Interviewer: Our target is a globin domain-containing protein from Rhabditida, and the starting design is a 75-residue minibinder.

Target: MASRVEISHLCKQSLESAKVGTGPTELQNGTDFYKYMFGNYPDLRVYFKGAQTFTPEDVQKSDRFQKQGQRILLACHILANTFSDEMTFKAYARETVNRHRQFKMDPALWHAFFTVFAFFTVFVGYLSTKTQLDDTMKKAWADLGKEFGDECLDHLKNLGLPH

Starting design: MTLEEMAKEIEKALKRGLKELGKSNDAVEQFAIIDRLIKILDAAPESLREPIREVLTELFRRHFEQRFIFALFFQ

Predicted starting complex, target first:
């Protein structure tokens, strides 16, 4: 069983090919995440109002998905770097839930276990297009993703929100 | 270095990080600031970690908006 420090290290290593930033390469990394999702998981487009029929080419042209891609990569980098300290990692998970409360989300979107599972499935697939992920790196992301989802679910229960 | 001296240096680093992050609108800059605080956390003895965790949690609260996994499904 990999330790927290080893899981953090493996996830950080996998992200060397998907750096977050404002340069052209880094912005493309973020855009590529959504291009991968819309190309390989087109049914997920139903959740993206105004883009429900976007092709990967439409994503490439989109300022919206360039910015969202940068933000998704930033979140994944934070998850990888904080995993070594359980309390900080779990605080990030709880703040993720807290932030969504203020946007009047449809209660059906609080099915966090499915949402988190879908996200990390897509993200690991995306990373596989950027670098060769071995089974230990994939397992590290799966273990991190499970803990993130479990903490989100626990926090939703504590807040009395749909879970 | 004494535990008290370490605590004062950590407090100074936390105040600087809060100030810098409050001025930042750039994702790379924000990550670099957060990453520096995570490194301070990792190097700190356990007795001094909780104030660092509290600041990191506050920074997540202030600057987390739009950088979510749920943003997959929110927009």
């Amino acid at each position: 069983m990999a330790s927290r420090v080893e899981i953090s290290h493996l996830c950080k290593q996998s992200l060397e090919s998907a750096k977050v930033g404002t340069g052209p390469t880094e912005l493309q990394n973020g855009t590529d995440f959504y291009k991968y999702m819309f190309g390989n998981y087109p049914d997920l487009r139903v959740y993206f109002k105004g883009a429900q029929t976007f092709t990967p080419e439409d994503v490439q042209k989109s300022d919206r998905f360039q910015k969202q891609g940068q933000r998704i990569l930033l979140a994944c980098h934070i998850l990888a770097n904080t995993f070594s300290d359980e309390m900080t990692f779990k605080a990030y998970a709880r703040e993720t839930v807290n932030r969504h409360r203020q946007f009047k989300m449809d209660p059906a979107l609080w099915h966090a276990f499915f949402t988190v599972f879908a996200f990390f499935t897509v993200f690991v697939g995306y990373l596989s297009t950027k670098t060769q992920l071995d089974d230990t790196m994939k397992k590290a992301w799966a273990d991190l993703g499970k803990e993130f989802g479990d903490e989100c679910l626990d926090h939703l229960k504590n807040l009395g929100l749909p879970h | 270095m004494t535990l008290e001296e370490m605590a004062k240096e950590i407090e100074k680093a936390l105040k600087r990080g809060l100030k810098e992050l409050g001025k930042s609108n750039d994702a790379v800059e924000q990550f670099a600031i957060i990453d520096r605080l995570i490194k301070i956390l990792d190097a700190a003895p356990e007795s001094l970690r909780e104030p660092i965790r509290e600041v990191l949690t506050e920074l997540f609260r202030r600057h987390f908006e739009q950088r979510f996994i749920f943003a997959l499904f929110f927009q």

How does the binder sit?

Designer: Every structure and binding effect here is computed, with none measured in a laboratory. The binder's second helix lays Phe31 against target Leu74, His77 and Ile78. Its third helix sets Phe60 and Phe64 beside target Tyr92, while its Arg49 and Arg53 form salt bridges with target Asp85. A phenylalanine-rich tail follows.

Interviewer: The first candidate combines Phe64 to Ile, Ile69 to Pro and Phe73 to Pro. Where does it land relative to the start?

Designer: Far above it in the predictions, so it becomes the incumbent, the design we build on. Ile64 stays against target Tyr92 and Glu95 and adds a backbone hydrogen bond to Arg99. In the tail, Pro69 meets target Ile72 instead of a cluster of phenylalanines, and Pro73 only grazes the surface. The prolines may limit the tail's flexibility, but no mutation can take the credit alone.

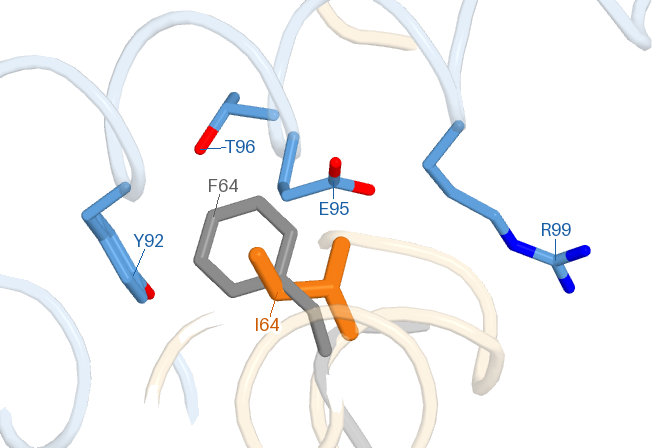
Phe64 to Ile beside target Tyr92, Glu95, Thr96 and Arg99, with the old side chain gray, the new one orange and target residues blue. In every panel, a dashed line is a polar contact in that particular model; a bond that most other predictions lack is treated as absent in the text.

Interviewer: Suppose we introduce Phe60 to Tyr, Phe70 to Trp and Ala71 to Phe. What happens to binding?

Designer: It probably weakens sharply. The binder can no longer be placed reliably. All three side chains grow, and Phe60 is already nestled among target Ile78, Thr88, Tyr92 and Glu95, so crowding is plausible, though the culprit is uncertain.

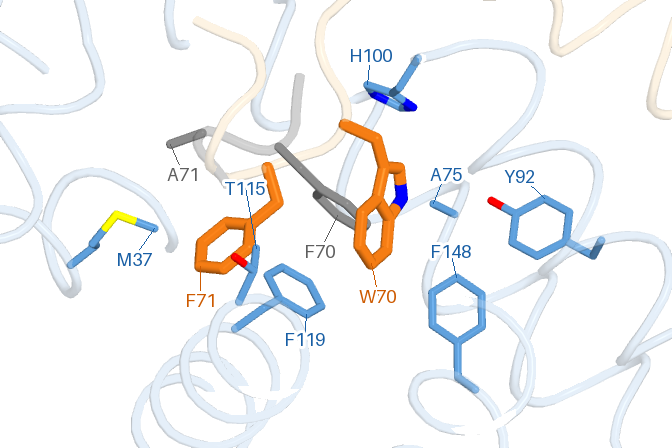
Phe70 to Trp and Ala71 to Phe, with target residues including Tyr92, His100 and Phe119.

Interviewer: Would Phe60 to Ile alone improve on the incumbent?

Designer: No, it is a large predicted setback, again without a dependable pose. Isoleucine is still hydrophobic, so I infer that this site needs the shape and reach of the phenyl ring.

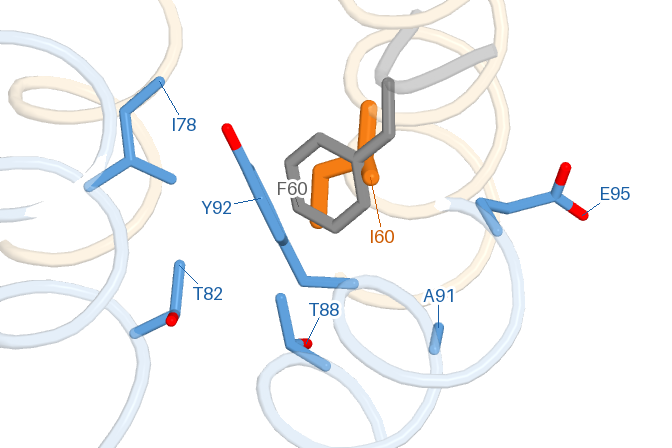
Phe60 to Ile amid target residues including Ile78, Thr88, Tyr92 and Glu95.

Interviewer: Where does a candidate with Ile64 to Glu, Pro73 to Gly and Phe74 to His land?

Designer: On par, by prediction, so the incumbent stays. The pose shifts: Glu64 loses target Tyr92 and Glu95 and only brushes Arg99, Gly73 skims target Tyr47 and Phe48, and His74 rests on target Leu109. Gains and losses may cancel.

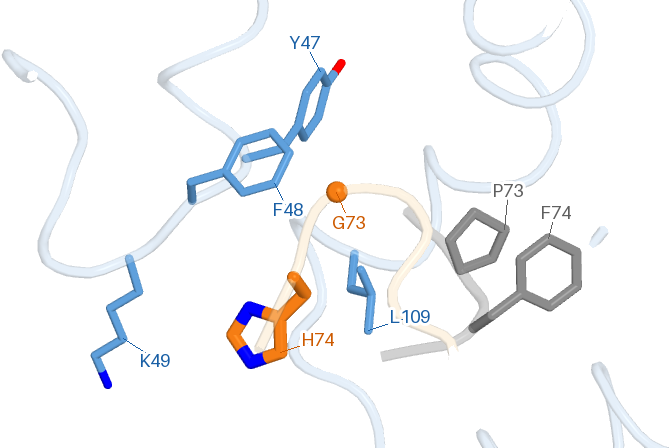
Phe74 to His and Pro73 to Gly near target Tyr47, Phe48, Lys49 and Leu109, with the old binder overlaid on the new pose.

Interviewer: Suppose we make Glu65 to Lys. How does binding respond?

Designer: It likely weakens a great deal, and no trustworthy pose emerges. Glu65, at the end of the third helix, has a backbone hydrogen bond to target Arg99. Lysine would put a positive charge beside that arginine, which suggests repulsion.

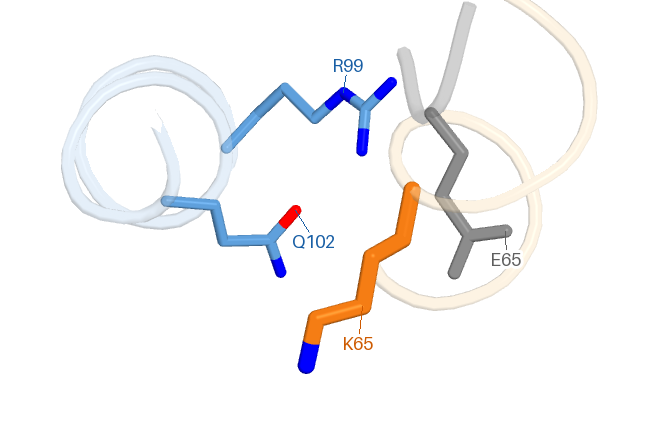
Glu65 to Lys near target Arg99 and Gln102, with the variant overlaid on the earlier pose.

Interviewer: Would swapping in Phe68 to Pro improve our binder?

Designer: Yes, it is a predicted improvement, and it carries forward. This tail position trades target Ala75, Thr96 and His100 for Arg99 and Phe103, while binder Pro69 and Phe70 take over the Ala75 and Thr96 contacts. Ile64 loses its backbone hydrogen bond. Proline restricts the backbone and may help position its neighbors.

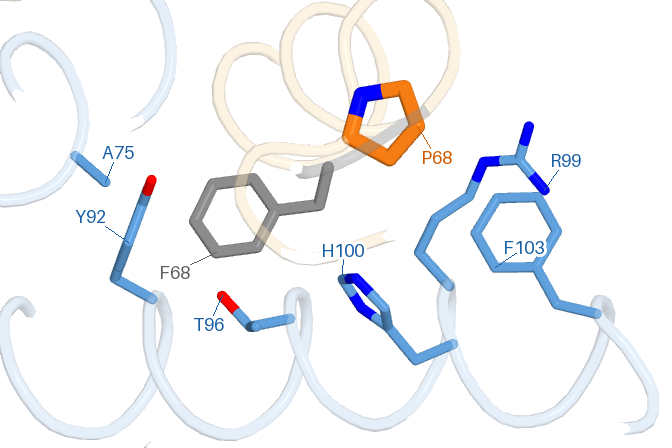
Phe68 to Pro, with target residues including Ala75, Thr96, Arg99 and Phe103.

Interviewer: Where does Ile64 to Leu land relative to that incumbent?

Designer: About level in the predictions, and it is not kept. Leucine touches the same target Tyr92, Glu95 and Arg99 and restores the backbone hydrogen bond to Arg99. Either branched hydrophobic side chain seems adequate.

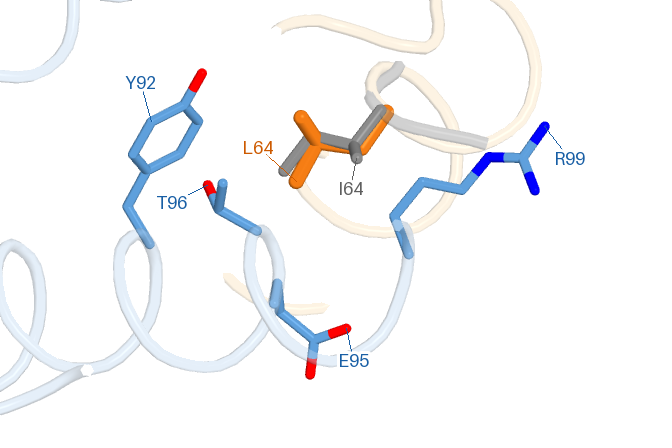
Ile64 to Leu beside target Tyr92, Glu95, Thr96 and Arg99.

Interviewer: Suppose Asp35 to Glu, Phe74 to Leu and Gln75 to Phe go in together. What happens?

Designer: Probably little change in binding, so none is retained. Glu35 loses aspartate's hydrogen bond to target Asn81. Leu74 moves to target Phe119, and Phe75 settles among hydrophobic target residues including Ile72, Leu79 and Phe148. That extra burial brings no net benefit in this combination.

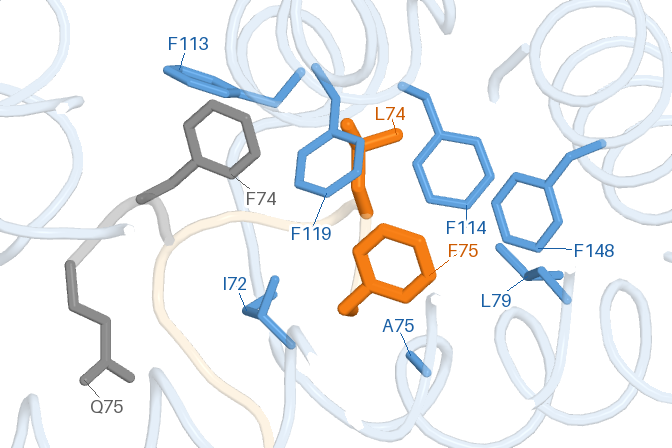
Gln75 to Phe and Phe74 to Leu near target Ile72, Leu79, Phe119 and Phe148, with the old binder overlaid on the new pose.

Interviewer: Would Ala71 to Gly be an upgrade?

Designer: No, the modelled change is lateral, and alanine stays. Its backbone hydrogen bond to target His100 fades to a glancing contact with glycine, suggesting that the bond is dispensable.

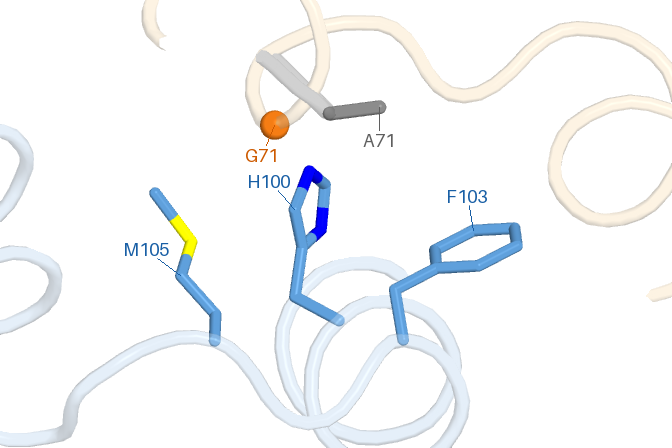
Ala71 to Gly near target His100, Phe103 and Met105.

Interviewer: Where does Ile38 to Val fall?

Designer: On par in predicted binding, so the incumbent holds. Valine, one carbon smaller, still reaches target Asn81 and Thr82 from the second helix.

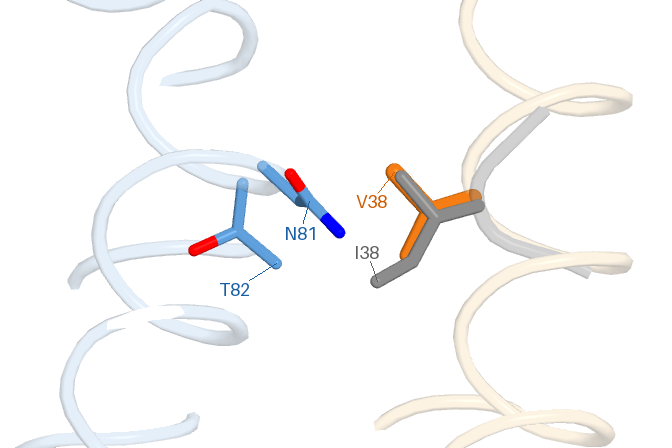
Ile38 to Val beside target Asn81 and Thr82.

Interviewer: Suppose it is Ile38 to Trp instead. What becomes of binding?

Designer: It is expected to be much weaker. Tryptophan keeps both contacts and adds target Asp85, but binder Leu41, Asp42 and Arg61 lose contacts with target Thr88, Ser84 and Glu95, respectively. The bulky ring may prop the helices away from a surface that accommodates isoleucine or valine.

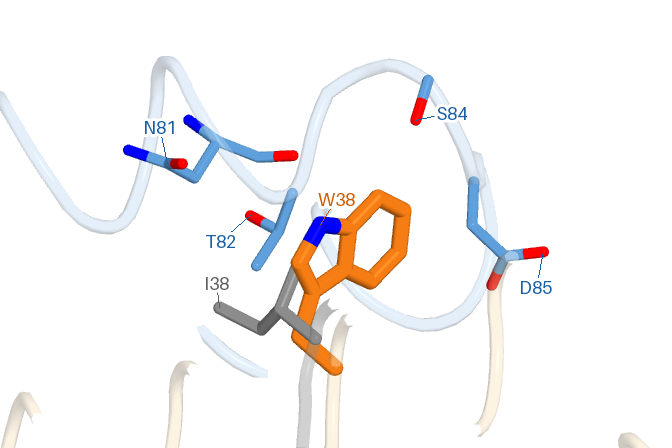
Ile38 to Trp beside target Asn81, Thr82, Ser84 and Asp85.

Interviewer: Would a candidate with Asp35 to Tyr, Arg49 to Lys and Ile64 to Glu serve us better?

Designer: No, it is a predicted setback. Tyr35 touches target Asn81 without the hydrogen bond, Lys49 loses the salt bridge to target Asp85, and Glu64 has no lasting contact. Any could contribute, although Glu64 also appears in an earlier candidate that holds level.

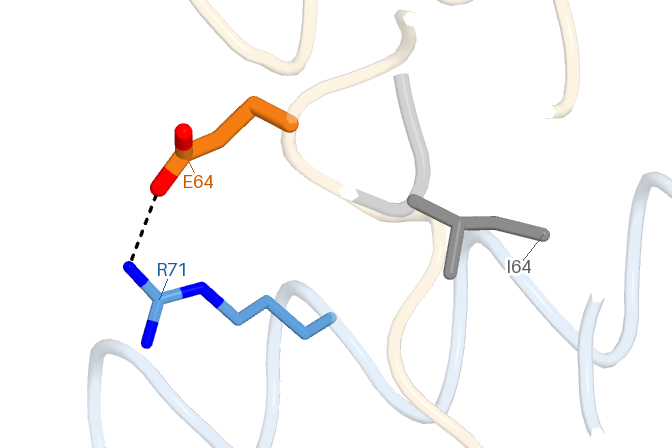
Ile64 to Glu with target Arg71, the old binder overlaid on the new pose.

Interviewer: Where does Arg67 to Phe land?

Designer: Above the incumbent in the predictions, and it takes over. Both side chains lie against target Arg71, but phenylalanine offers an aromatic face in place of a second positive charge, which plausibly suits arginine better. Farther along the tail, Pro73 gains contact with target Phe48, including a hydrogen bond between their backbones.

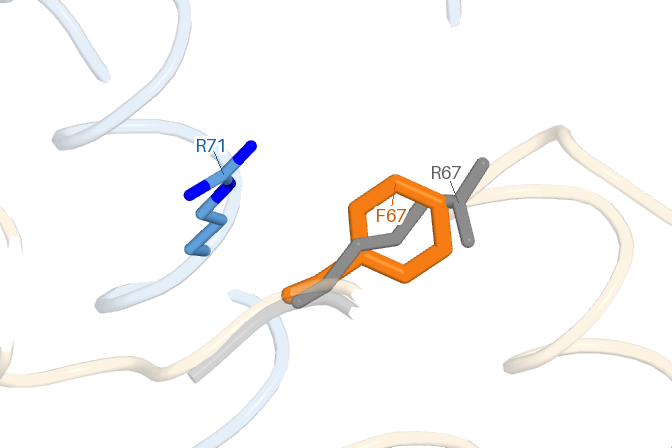
Arg67 to Phe beside target Arg71.

Interviewer: Suppose we add Val28 to Asp, Phe67 to Ile and Pro73 to Leu. What happens to binding?

Designer: It probably drops steeply. The pose shifts, and Asp28 keeps target Gly21 but loses Thr22 and Gln70. Ile67 still meets target Arg71, while Leu73 leaves target Phe48 for Thr115. Binder Asp35 and Asp42 also lose their hydrogen bonds. The blame cannot be divided among the mutations.

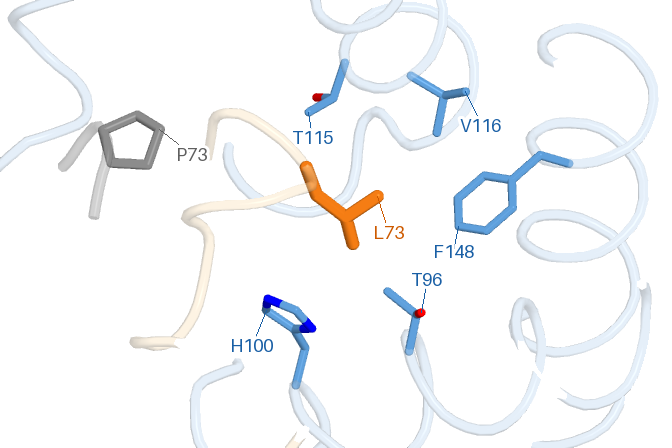
Pro73 to Leu with target residues including Thr96, His100 and Thr115, the old binder overlaid on the new pose.

Interviewer: Would Ile38 to Val help now that Phe67 is present?

Designer: No, it is again a lateral move in the predictions, and isoleucine stays. The contacts with target Asn81 and Thr82 persist, consistent with either size fitting.

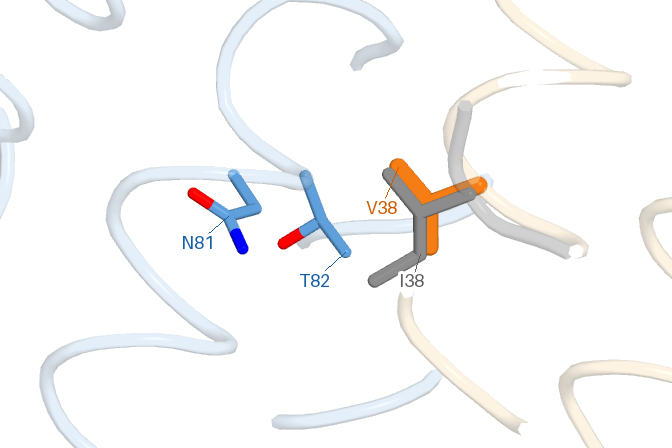
Ile38 to Val with target Asn81 and Thr82.

Interviewer: Where does Phe70 to Tyr stand?

Designer: Level with the incumbent, as computed, and it is not adopted. It leaves target Ile72 and Thr96 for His100 and Phe103, making hydrogen bonds with target Tyr34, Gln68 and Arg99. Binder Glu65 and Pro69 lose backbone hydrogen bonds, perhaps offsetting those gains.

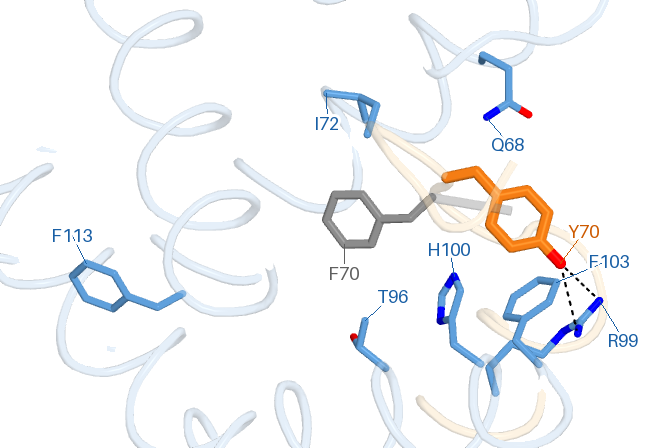
Phe70 to Tyr among target residues including Gln68, Arg99, His100 and Phe103.

Interviewer: Suppose we introduce Ala71 to Ser. What does binding do?

Designer: It probably changes very little, so the incumbent remains. Serine keeps the contact with target Phe103 and meets His100 through a backbone hydrogen bond. Small residues seem interchangeable here.

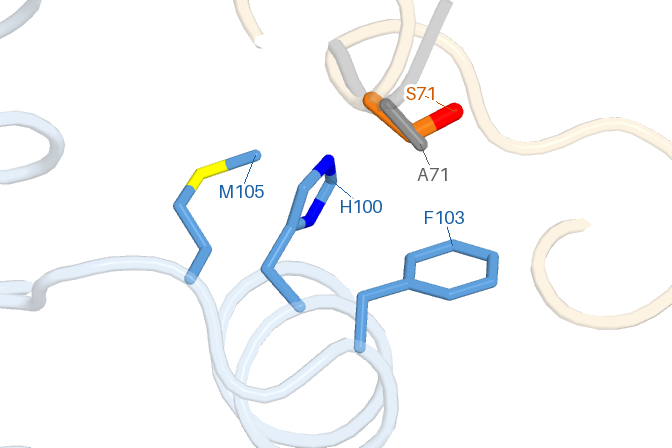
Ala71 to Ser near target His100, Phe103 and Met105.

Interviewer: Which design comes out best overall?

Designer: The one carrying Phe64 to Ile, Arg67 to Phe, Phe68 to Pro, Ile69 to Pro and Phe73 to Pro. Its predicted binding is far better than the start's, and its interface is modelled with confidence.

Final design: MTLEEMAKEIEKALKRGLKELGKSNDAVEQFAIIDRLIKILDAAPESLREPIREVLTELFRRHIEQFPPFALPFQ

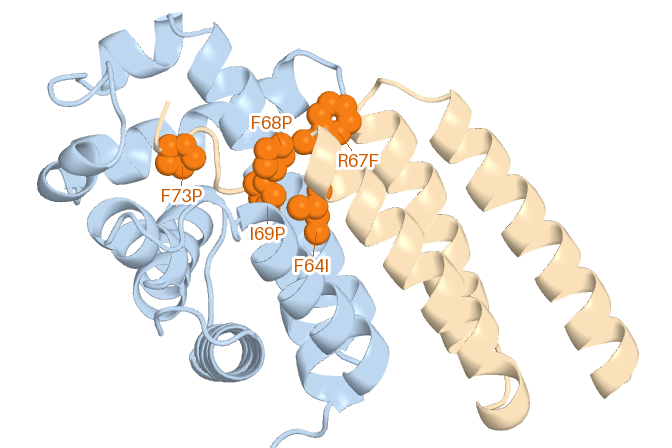
The final complex, with the target pale blue, the binder pale orange and side chains that differ from the start as orange spheres.

Interviewer: What does this target want from a binder?

Designer: The predictions favor a closely fitted hydrophobic face on the helices: phenylalanine at 60, isoleucine or valine at 38, and isoleucine or leucine at 64. Binder Val28 and Phe31 extend that face, though neither is tested alone. Around it, they favor complementary polar groups, with binder Glu65 by target Arg99, binder Arg49 and Arg53 by target Asp85, and binder Asp35 and Asp42 bonding to target Asn81 and Ser84.

In the tail, they favor phenylalanine at 67 against target Arg71 and proline at 68. Prolines at 69 and 73 are supported only as part of a group, and position 71 accepts several small residues. The predictions argue against lysine at 65, tryptophan at 38 and replacing Phe60, and they show that new tail contacts need not mean stronger modelled binding.